Researcher: The target is a SWIB/MDM2 domain-containing protein from Sphingomonadales, and the binder is an antibody Fv.

The target sequence: MAKQVKVDKTNPDAVHQQIEVSPELAAVVGEGPMARGEVVSKIWDYIRKHKLQAEDDGREIEPDETLAKVVGDKRLSMFQMTAKVNAHIRSPGQEGGGKR

The starting design: VH: QVQLVQSGAEVKKPGSSVKVSCKASGYTSTALIIHWVRQAPGQGLEWMGVISVSRGVADYNQRFKGRVTITADESTSTAYMELSSLRSEDTAVYYCARYDLEVLTLAYWGQGTLVTVSS VL: DIVMTQTPLSLSVTPGQPASISCRSSRSLLDDNGTNILHWYLQKPGQSPQLLIYKASNRFIGVPDRFSGSGSGTDFTLKISRVEAEDVGVYYCSQNLDGRYTFGQGTKLEIK

This is the structural model for those sequences.
């Protein structure tokens, strides 16, 4: 692994950064490239369309088979999903280096 | 330039409530996730909870036993933390911090809001 | 709750000398993807905490290369190769494996 790309969150375009998605994530959000914020929005569109929010707690998600390939098959909170989704995103210039 | 600006210091009596605001400046609210962390004088950091500003969904540290309520106004990119039934032990600096989706932690912090609870 | 334990809780370092801080968690901080959800912050006197190291070993933007993080699972280390006067403050490790944070007790670094 040569160089880790440091994230510059002072850049107002960070959420608009064009990124690539894994095949598993693409089954949920569509093919990339797309903005990082677009991934978030499309995941929520998928969750709502397929009624994956738990009936007893709308903060919790019960993944279907397709979403489970990204976030695992266990019920999880929306705050637990962010790290799992990030593992399926490839930022520009991310090559042969660090995992995930 | 992500900046988080919090409301000013407050002096409160025991049994009352305080509501601290945290305004995010920047160009998006779609992925804005704000955490609240407090620090009593001379002490370490204690996580209080989190909100997704765009979704209005919050989660809490159960140690506060339902005394904390975290809300947001998406149109102003502002999060709020309200702590009720204040005790002297709640005297602390209250920080908001922005979760970054790429680094997976609190990359940017507000300036802190001192809340003093005294008779 | 995942308990985060730092050692030492205080250290005093001659300028130009190295410093090392240990952080241990009560359970593994590896997520399902093999990422350590462990981070280091510095709180300088009178300031808000600032991110130094994320995911155990990655320097945040603007952090000098004299700071490095290492470790995996339950045992993590922050190293400063040559301490400078601006490095004084309290260092915290933290985890947010399940989206909820716990922090170490803090390590106060002073110049002697």
């Amino acid at each position: 692994m040569a160089k880790q790309v440091k994230v510059d969150k002072t850049n107002p375009d960070a959420v608009h950064q064009q990124i690539e998605v894994s095949p598993e994530l693409a089954a949920v959000v569509g093919e990339g490239p797309m903005a990082r914020g677009e991934v978030v929005s499309k995941i929520w569109d998928y969750i709502r369309k397929h009624k994956l929010q738990a009936e007893d707690d709308g903060r919790e998600i019960e993944p279907d088979e397709t979403l489970a390939k990204v976030v695992g098959d266990k019920r999880l909170s929306m705050f637990q999903m962010t790290a799992k989704v990030n593992a399926h995103i490839r930022s520009p210039g991310q090559e042969g280096g660090g995992k995930r | 330039q992500v900046q988080l600006v919090q409301s000013g210091a407050e002096v409160k009596k025991p049994g009352s409530s305080v509501k601290v605001s945290c305004k995010a400046s920047g160009y998006t609210s779609t992925a804005l996730i704000i955490h609240w962390v407090r620090q009593a004088p001379g002490q370490g950091l204690e996580w209080m909870g989190v909100i997704s500003v765009s979704r209005g969904v919050a989660d809490y540290n159960q140690r506060f036993k339902g005394r904390v309520t975290i809300t947001a106004d998406e149109s102003t990119s502002t999060a709020y933390m309200e702590l009720s039934s204040l005790r002297s032990e709640d005297t602390a600096v209250y920080y908001c911090a922005r979760y970054d989706l790429e680094v997976l932690t609190l990359a940017y912090w507000g300036q802190g809001t001192l809340v003093t609870v005294s008779s | 709750d995942i308990v985060m334990t730092q050692t030492p809780l205080s250290l005093s370092v001659t300028p130009g000398q190295p410093a090392s801080i240990s952080c241990r968690s009560s359970r593994s901080l590896l997520d399902d993807n093999g990422t350590n959800i462990l981070h280091w912050y510095l709180q300088k006197p009178g300031q808000s905490p600032q991110l130094l190291i994320y995911k155990a070993s990655n320097r945040f933007i603007g952090v000098p290369d004299r700071f490095s993080g290492s470790g995996s699972g339950t045992d993590f280390t922050l190293k400063i190769s040559r301490v400078e006067a601006e490095d004084v403050g309290v260092y915290y490790c933290s985890q947010n494996l399940d989206g909820r944070y716990t922090f170490g007790q803090g390590t106060k670094l002073e110049i002697k």

Where does the antibody sit?

Modeller: On a largely helical surface, where the hydrophobic W44, M78 and F79 are accompanied by T82, A83 and the basic R36, R59 and K84. All structures and binding effects here are inferred by computation, not observed. Binder residues are marked heavy or light, and unmarked residues belong to the target. Numbering is sequential along each chain.

Researcher: Heavy A58 makes a backbone hydrogen bond to R59. Is predicted binding enhanced in the heavy A58P mutant?

Modeller: No, diminished, so the starting design remains the template, meaning the best design so far. Proline only grazes R59, and the hydrogen bond is gone. Its ring may restrict the backbone geometry that bond needs.

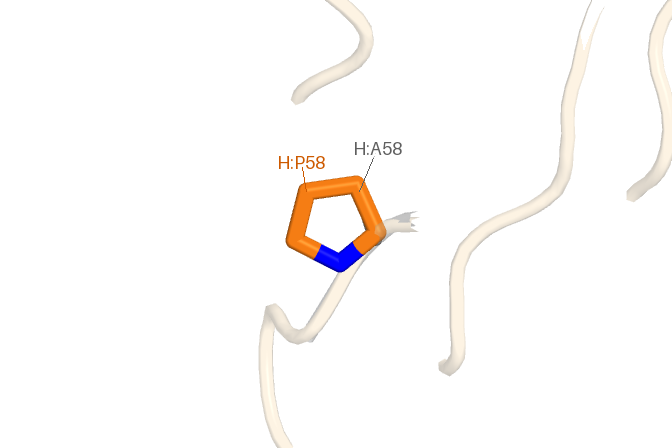
Heavy A58P, with the old binder laid onto the new pose, the old side chain gray and the new one orange; target residues, blue in close-ups, are too distant to appear. Only one of the repeated predictions is pictured each time, with dashes for its possible hydrogen bonds; the description keeps to bonds found in a majority of the models.

Researcher: Heavy Y99 rests against T82 and hydrogen-bonds to it, while light G34 has no stable contact. Would heavy Y99H + light G34S be a gain or a loss for binding?

Modeller: A predicted loss. Histidine keeps the hydrogen bond but loses the packing, and serine finds no partner. The smaller ring may cover T82 less well, though either edit could be responsible.

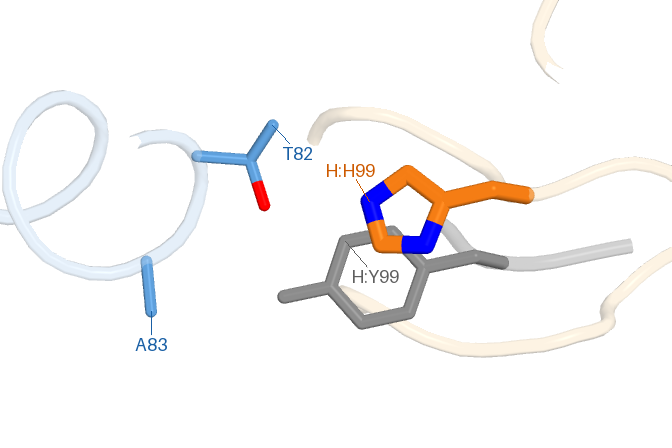
Heavy Y99H beside target T82 and A83.

Researcher: Light I61 just brushes K6 and V7. What does light I61Q do to the strength of the complex?

Modeller: Weakens it, in the model. Glutamine holds no lasting contact. A small hydrophobic touch may be lost, but such faint contacts explain little.

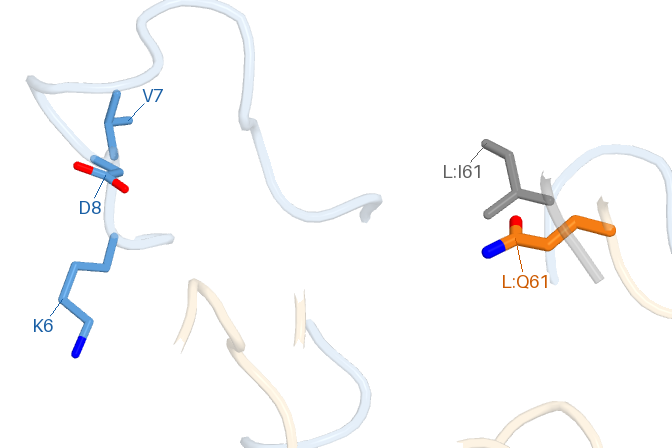
Light I61Q near target K6, V7 and D8.

Researcher: Heavy A58S + heavy V103D changes the residue bonded to R59 and a valine with no regular contact. Does it undermine what the template already does well?

Modeller: Yes, it undermines predicted binding. The pose shifts, and both the aspartate and heavy E102 form salt bridges with K9, while serine loses the backbone bond to R59. The new charge pairs apparently fail to repay the rearrangement.

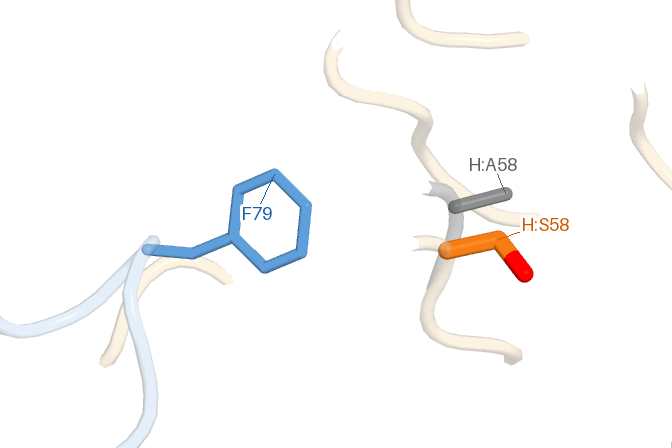
Heavy A58S with target F79.

Researcher: Light Y54, in the framework, has no steady partner, and light I61 skims K6 and V7. Would light Y54K + light I61V help or hurt the interaction?

Modeller: Hurt, by the prediction. Neither new residue engages the target, and heavy Y99 loses its hydrogen bond to T82. The effect may be indirect, and I cannot assign it to either edit.

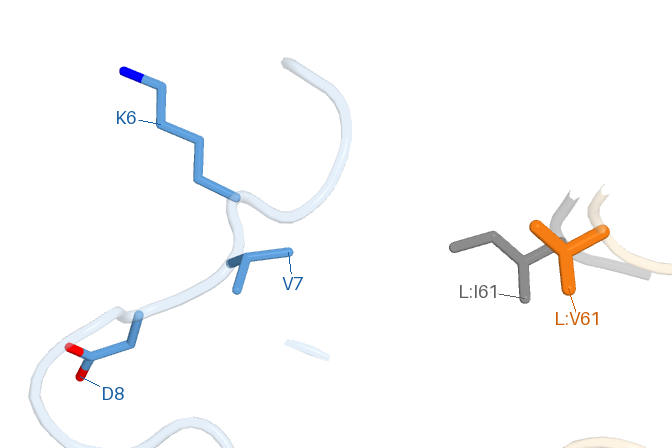
Light I61V near target K6, V7 and D8.

Researcher: Light F60 also lacks a stable contact. Would the light F60I mutant bind better or worse than the template?

Modeller: Worse, as computed. Isoleucine makes no stable contact either, so the interface offers no explanation.

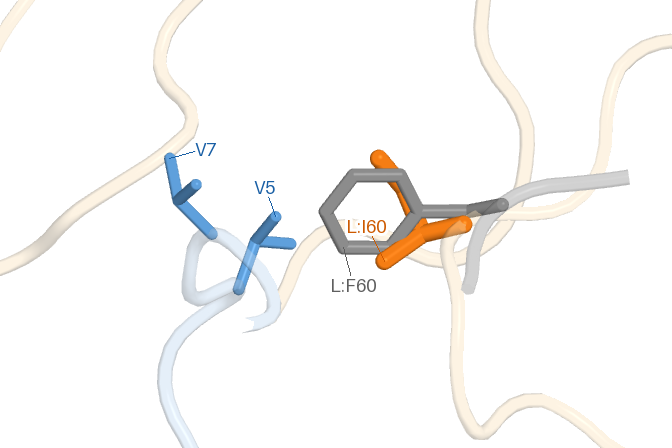
Light F60I with target V5 and V7.

Researcher: Light F60Y + light G99L pairs that position with a glycine that only grazes F79. Is binding enhanced in this mutant?

Modeller: No, it is predicted to diminish. Leucine packs against F79, T82 and A83, but the pose moves. Heavy Y99 leaves T82 to hydrogen-bond with N86, heavy L101 gains a backbone bond to R36, and heavy A58 loses its bond to R59. The added bulk may displace useful contacts, although the tyrosine could also matter.

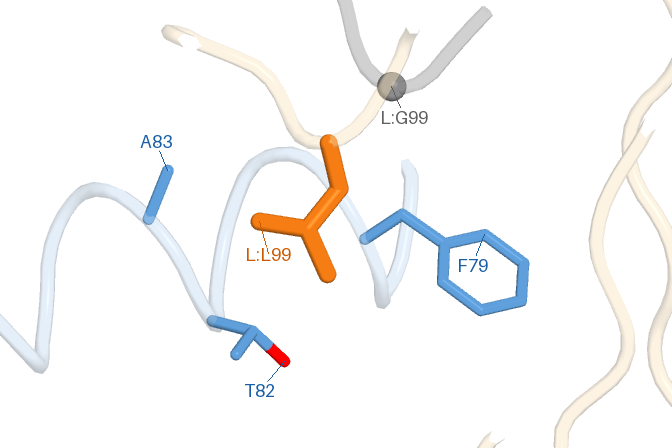
Light G99L beside target F79, T82 and A83.

Researcher: Heavy I33 scarcely reaches F79 and T82. Would heavy I33L be a gain or a loss for binding?

Modeller: A predicted gain, and this mutant becomes the template. Leucine settles against F79 and heavy L101 picks up V15, although heavy Y99 loses its hydrogen bond to T82. Moving the branch farther from the backbone probably lets the same hydrophobic volume fit better.

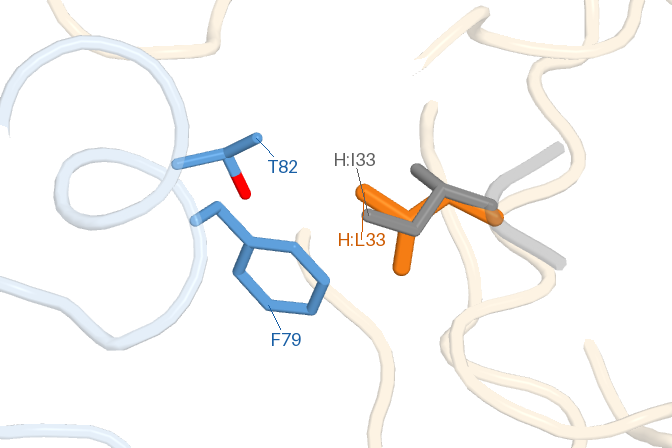
Heavy I33L beside target F79 and T82.

Researcher: Heavy L101 now lies against V15 and R36. What does heavy L101D do to the strength of the complex?

Modeller: Weakens it greatly, in the prediction. Aspartate only skims R36, T82 and N86. The pose shifts, heavy L33 comes off F79, and heavy R98 loses a salt bridge with D13. An acid near arginine sounds attractive, but this position seems to need nonpolar packing, which a short, charged side chain cannot supply.

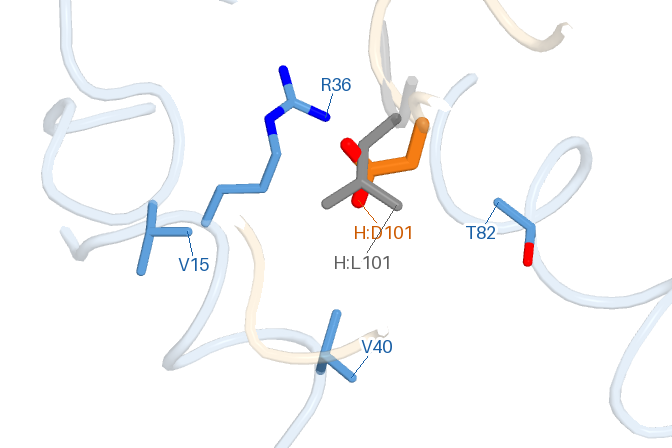
Heavy L101D among target V15, R36, V40 and T82.

Researcher: Heavy S52 has only glancing contact with M78 and F79 in this template. Does heavy S52F undermine what already works?

Modeller: No, it builds on it, improving predicted binding, and is carried forward. The ring meets V40, S41, W44, M78 and F79. Heavy T30 gains hydrogen bonds to S41, heavy A31 meets G37, and heavy R55 no longer sits near the like-charged R48, though heavy V57 loses its packing. Covering the hydrophobic patch plausibly helps, but so may the surrounding adjustments.

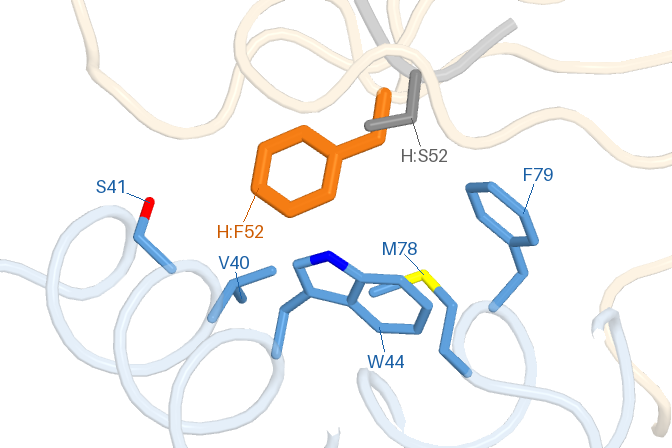
Heavy S52F among target V40, S41, W44, M78 and F79.

Researcher: Light N33 rests on A87, and light R100 forms a salt bridge with E60. Would light N33G + light R100W help or hurt the interaction?

Modeller: The prediction is that it hurts. Glycine hardly reaches A87, tryptophan has no steady contact, and heavy L104 comes off A83. Some contacts with S41 go too. Each edit removes an interaction, so both may contribute.

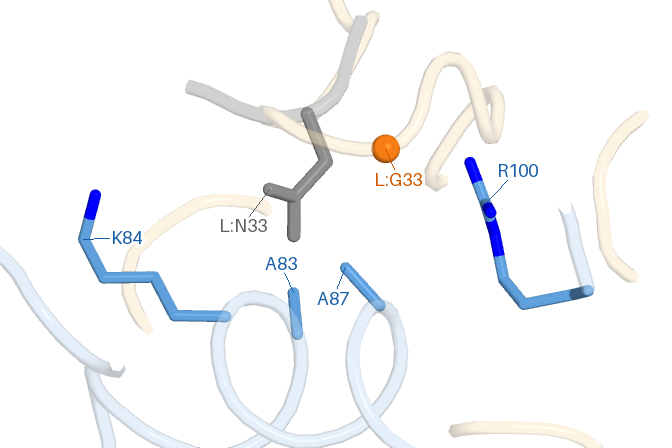
Light N33G with target A83, K84, A87 and R100.

Researcher: Heavy F52 covers the patch around W44, while light L97 brushes Q80. Would heavy F52D + light L97Q bind better or worse than the template?

Modeller: Neither; predicted binding is about the same, and the template stays. Aspartate retains M78 and F79, and glutamine still brushes Q80. In a shifted pose, heavy T30 and heavy A31 lose S41 and G37, while heavy V57 regains R59 and M78. That alternative arrangement may compensate, so the ring does not appear indispensable.

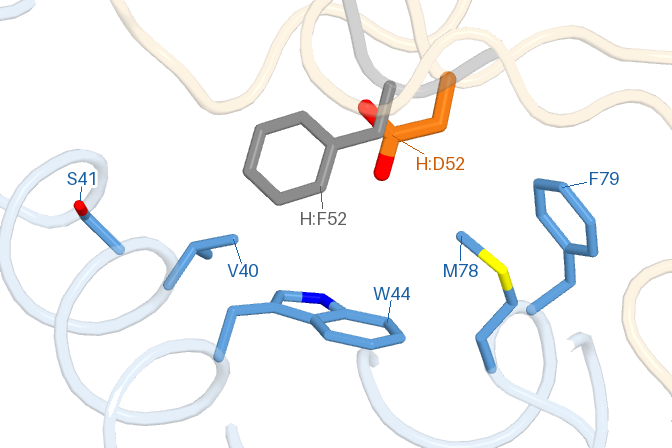
Heavy F52D among target V40, S41, W44, M78 and F79.

Researcher: Heavy T28 makes a backbone hydrogen bond to H16, and light I37 just reaches A83. Is binding enhanced by heavy T28S + light I37L?

Modeller: Yes, enhanced in the model, and both edits enter the template. Serine keeps the backbone bond, leucine packs against A83, and heavy E102 regains a salt bridge with R36, though heavy F52 loses S41. A closer fit on the small, nonpolar A83 is a plausible reason, but neither edit is tested alone.

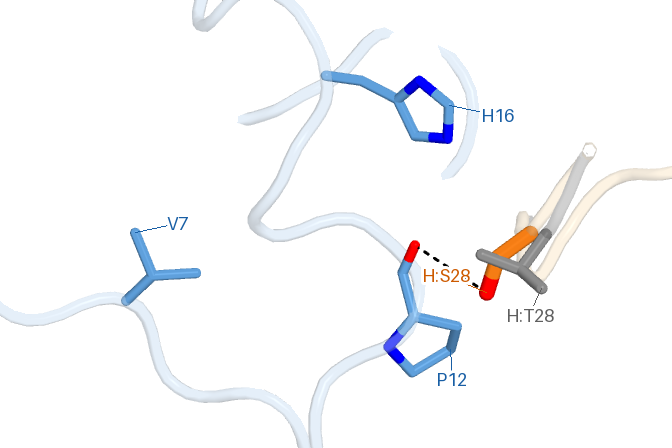
Heavy T28S near target V7, P12 and H16.

Researcher: Heavy L33 now touches F79 and T82 only faintly. Would heavy L33A be a gain or a loss for binding?

Modeller: A large predicted loss. Alanine has no stable contact, and hydrogen bonds disappear from heavy S28 to H16 and from heavy T30 to G37 and S41. Leucine's bulk probably supports the first heavy-chain loop, even when its own contact is slight.

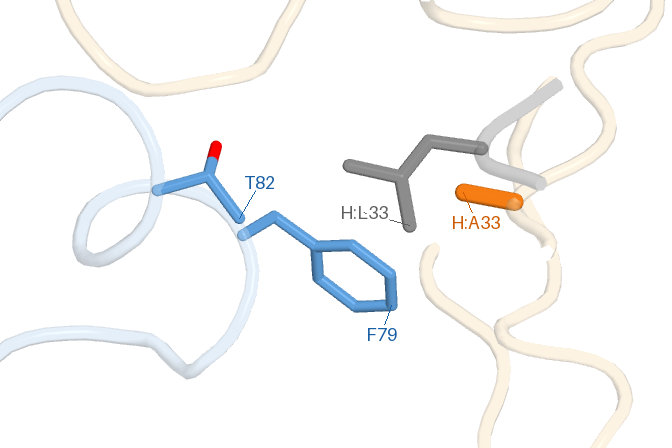
Heavy L33A beside target F79 and T82.

Researcher: Heavy F52 lies on V40, W44, M78 and F79, and heavy L101 on R36, V40 and T82. What does heavy F52N + heavy L101E do to the strength of the complex?

Modeller: It is predicted to weaken it severely. No reliable pose emerges, so I cannot describe new contacts. Both edits replace hydrophobic groups with polar ones. The earlier aspartate mutants cast more suspicion on heavy L101E, without isolating it.

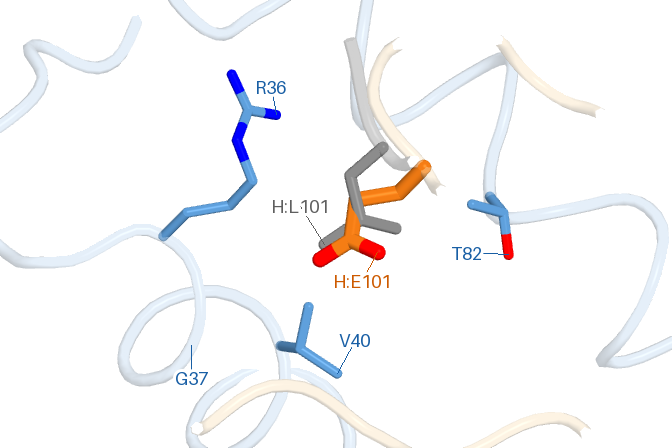
Heavy L101E with target R36, G37, V40 and T82.

Researcher: Heavy A31 sits against G37 and V40. Does heavy A31V undermine what the template does well?

Modeller: Yes, predicted binding falls sharply. Valine touches the same residues, and some packing appears elsewhere, but heavy T30 loses hydrogen bonds to G37 and S41, and heavy E102 loses its bridge to R36. Glycine lets a partner approach a helix closely, and the bulkier valine probably spoils that approach.

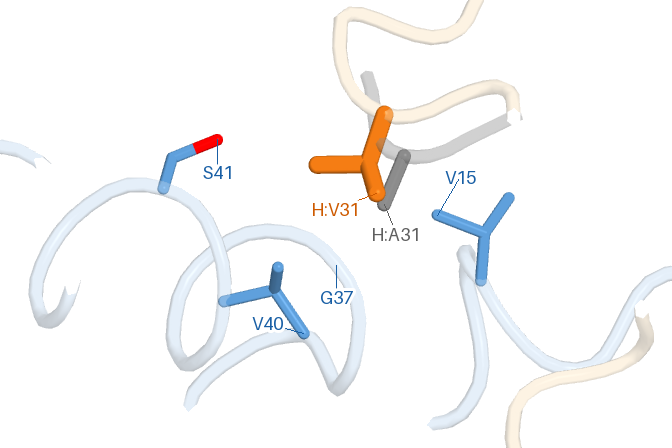
Heavy A31V among target V15, G37, V40 and S41.

Researcher: Heavy Y99 again has both packing and a hydrogen bond with T82. Would heavy Y99N help or hurt the interaction?

Modeller: Hurt badly, as modelled. Asparagine keeps no steady contact, the pose shifts, and heavy S28 and heavy T30 lose hydrogen bonds, despite new packing elsewhere. Together with the histidine mutant, this suggests that tyrosine's size matters beyond its ability to hydrogen-bond.

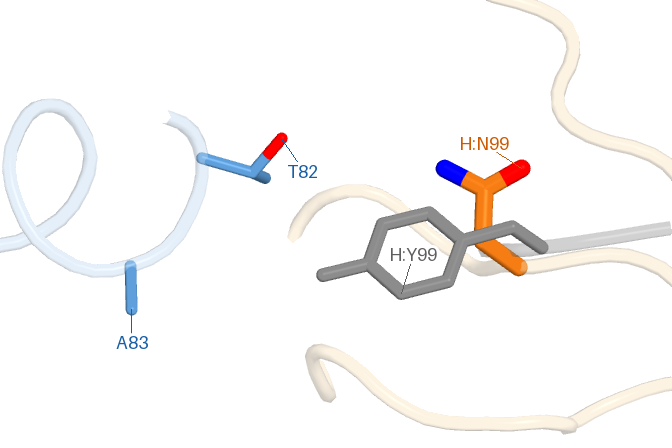
Heavy Y99N beside target T82 and A83.

Researcher: Heavy L101I keeps a hydrophobe at the position touching R36, V40 and T82. Would this mutant bind better or worse than the template?

Modeller: Far worse, by the prediction. Isoleucine retains R36 and T82 and adds a backbone bond to N86, but loses V40. Heavy S28 and heavy T30 again lose hydrogen bonds. Branching next to the backbone seems to fit poorly, so shape probably matters alongside hydrophobicity.

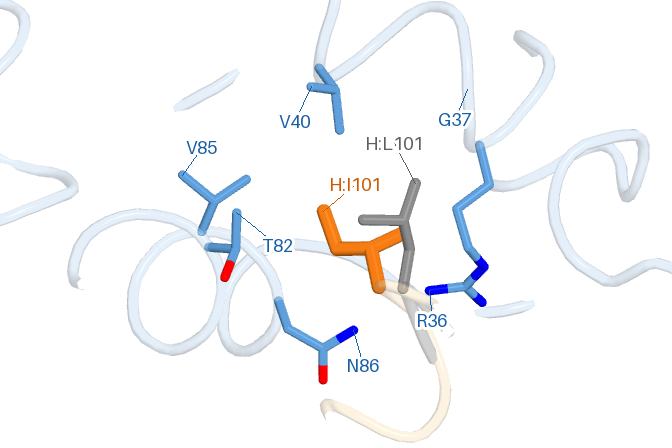
Heavy L101I among target R36, V40, T82 and N86.

Researcher: Which design is best overall?

Modeller: The one carrying heavy T28S + heavy I33L + heavy S52F + light I37L. It is predicted to bind far better than the start, with a confidently modelled interface.

Its sequence: VH: QVQLVQSGAEVKKPGSSVKVSCKASGYSSTALLIHWVRQAPGQGLEWMGVIFVSRGVADYNQRFKGRVTITADESTSTAYMELSSLRSEDTAVYYCARYDLEVLTLAYWGQGTLVTVSS VL: DIVMTQTPLSLSVTPGQPASISCRSSRSLLDDNGTNLLHWYLQKPGQSPQLLIYKASNRFIGVPDRFSGSGSGTDFTLKISRVEAEDVGVYYCSQNLDGRYTFGQGTKLEIK

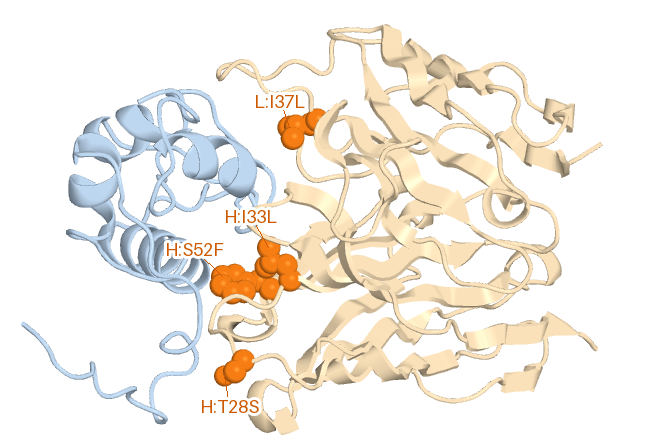
The whole final complex, with the target pale blue, the binder pale orange and side chains that differ from the start as orange spheres.

Researcher: What does this target want from a binder?

Modeller: The predictions favor closely fitted hydrophobic side chains: heavy L101 against R36, V40 and T82, heavy Y99 on T82, heavy L33 near F79, and possibly light L37 on A83. Heavy F52 suits the patch of V40, W44, M78 and F79, although a double mutant with aspartate there keeps pace.

They also favor a small heavy A31 against G37, with heavy S28 and heavy T30 placed to hydrogen-bond to H16, G37 and S41. Losing bonds from that loop accompanies several of the largest predicted setbacks. Salt bridges complete the modelled interface, joining heavy E102 to R36, heavy R55 to D45 and light D32 to K84.

The predictions argue against an acid or isoleucine at heavy position 101, shrinking heavy L33 or heavy Y99, enlarging heavy A31, and proline at heavy position 58. Each new contact has to be weighed against those it displaces.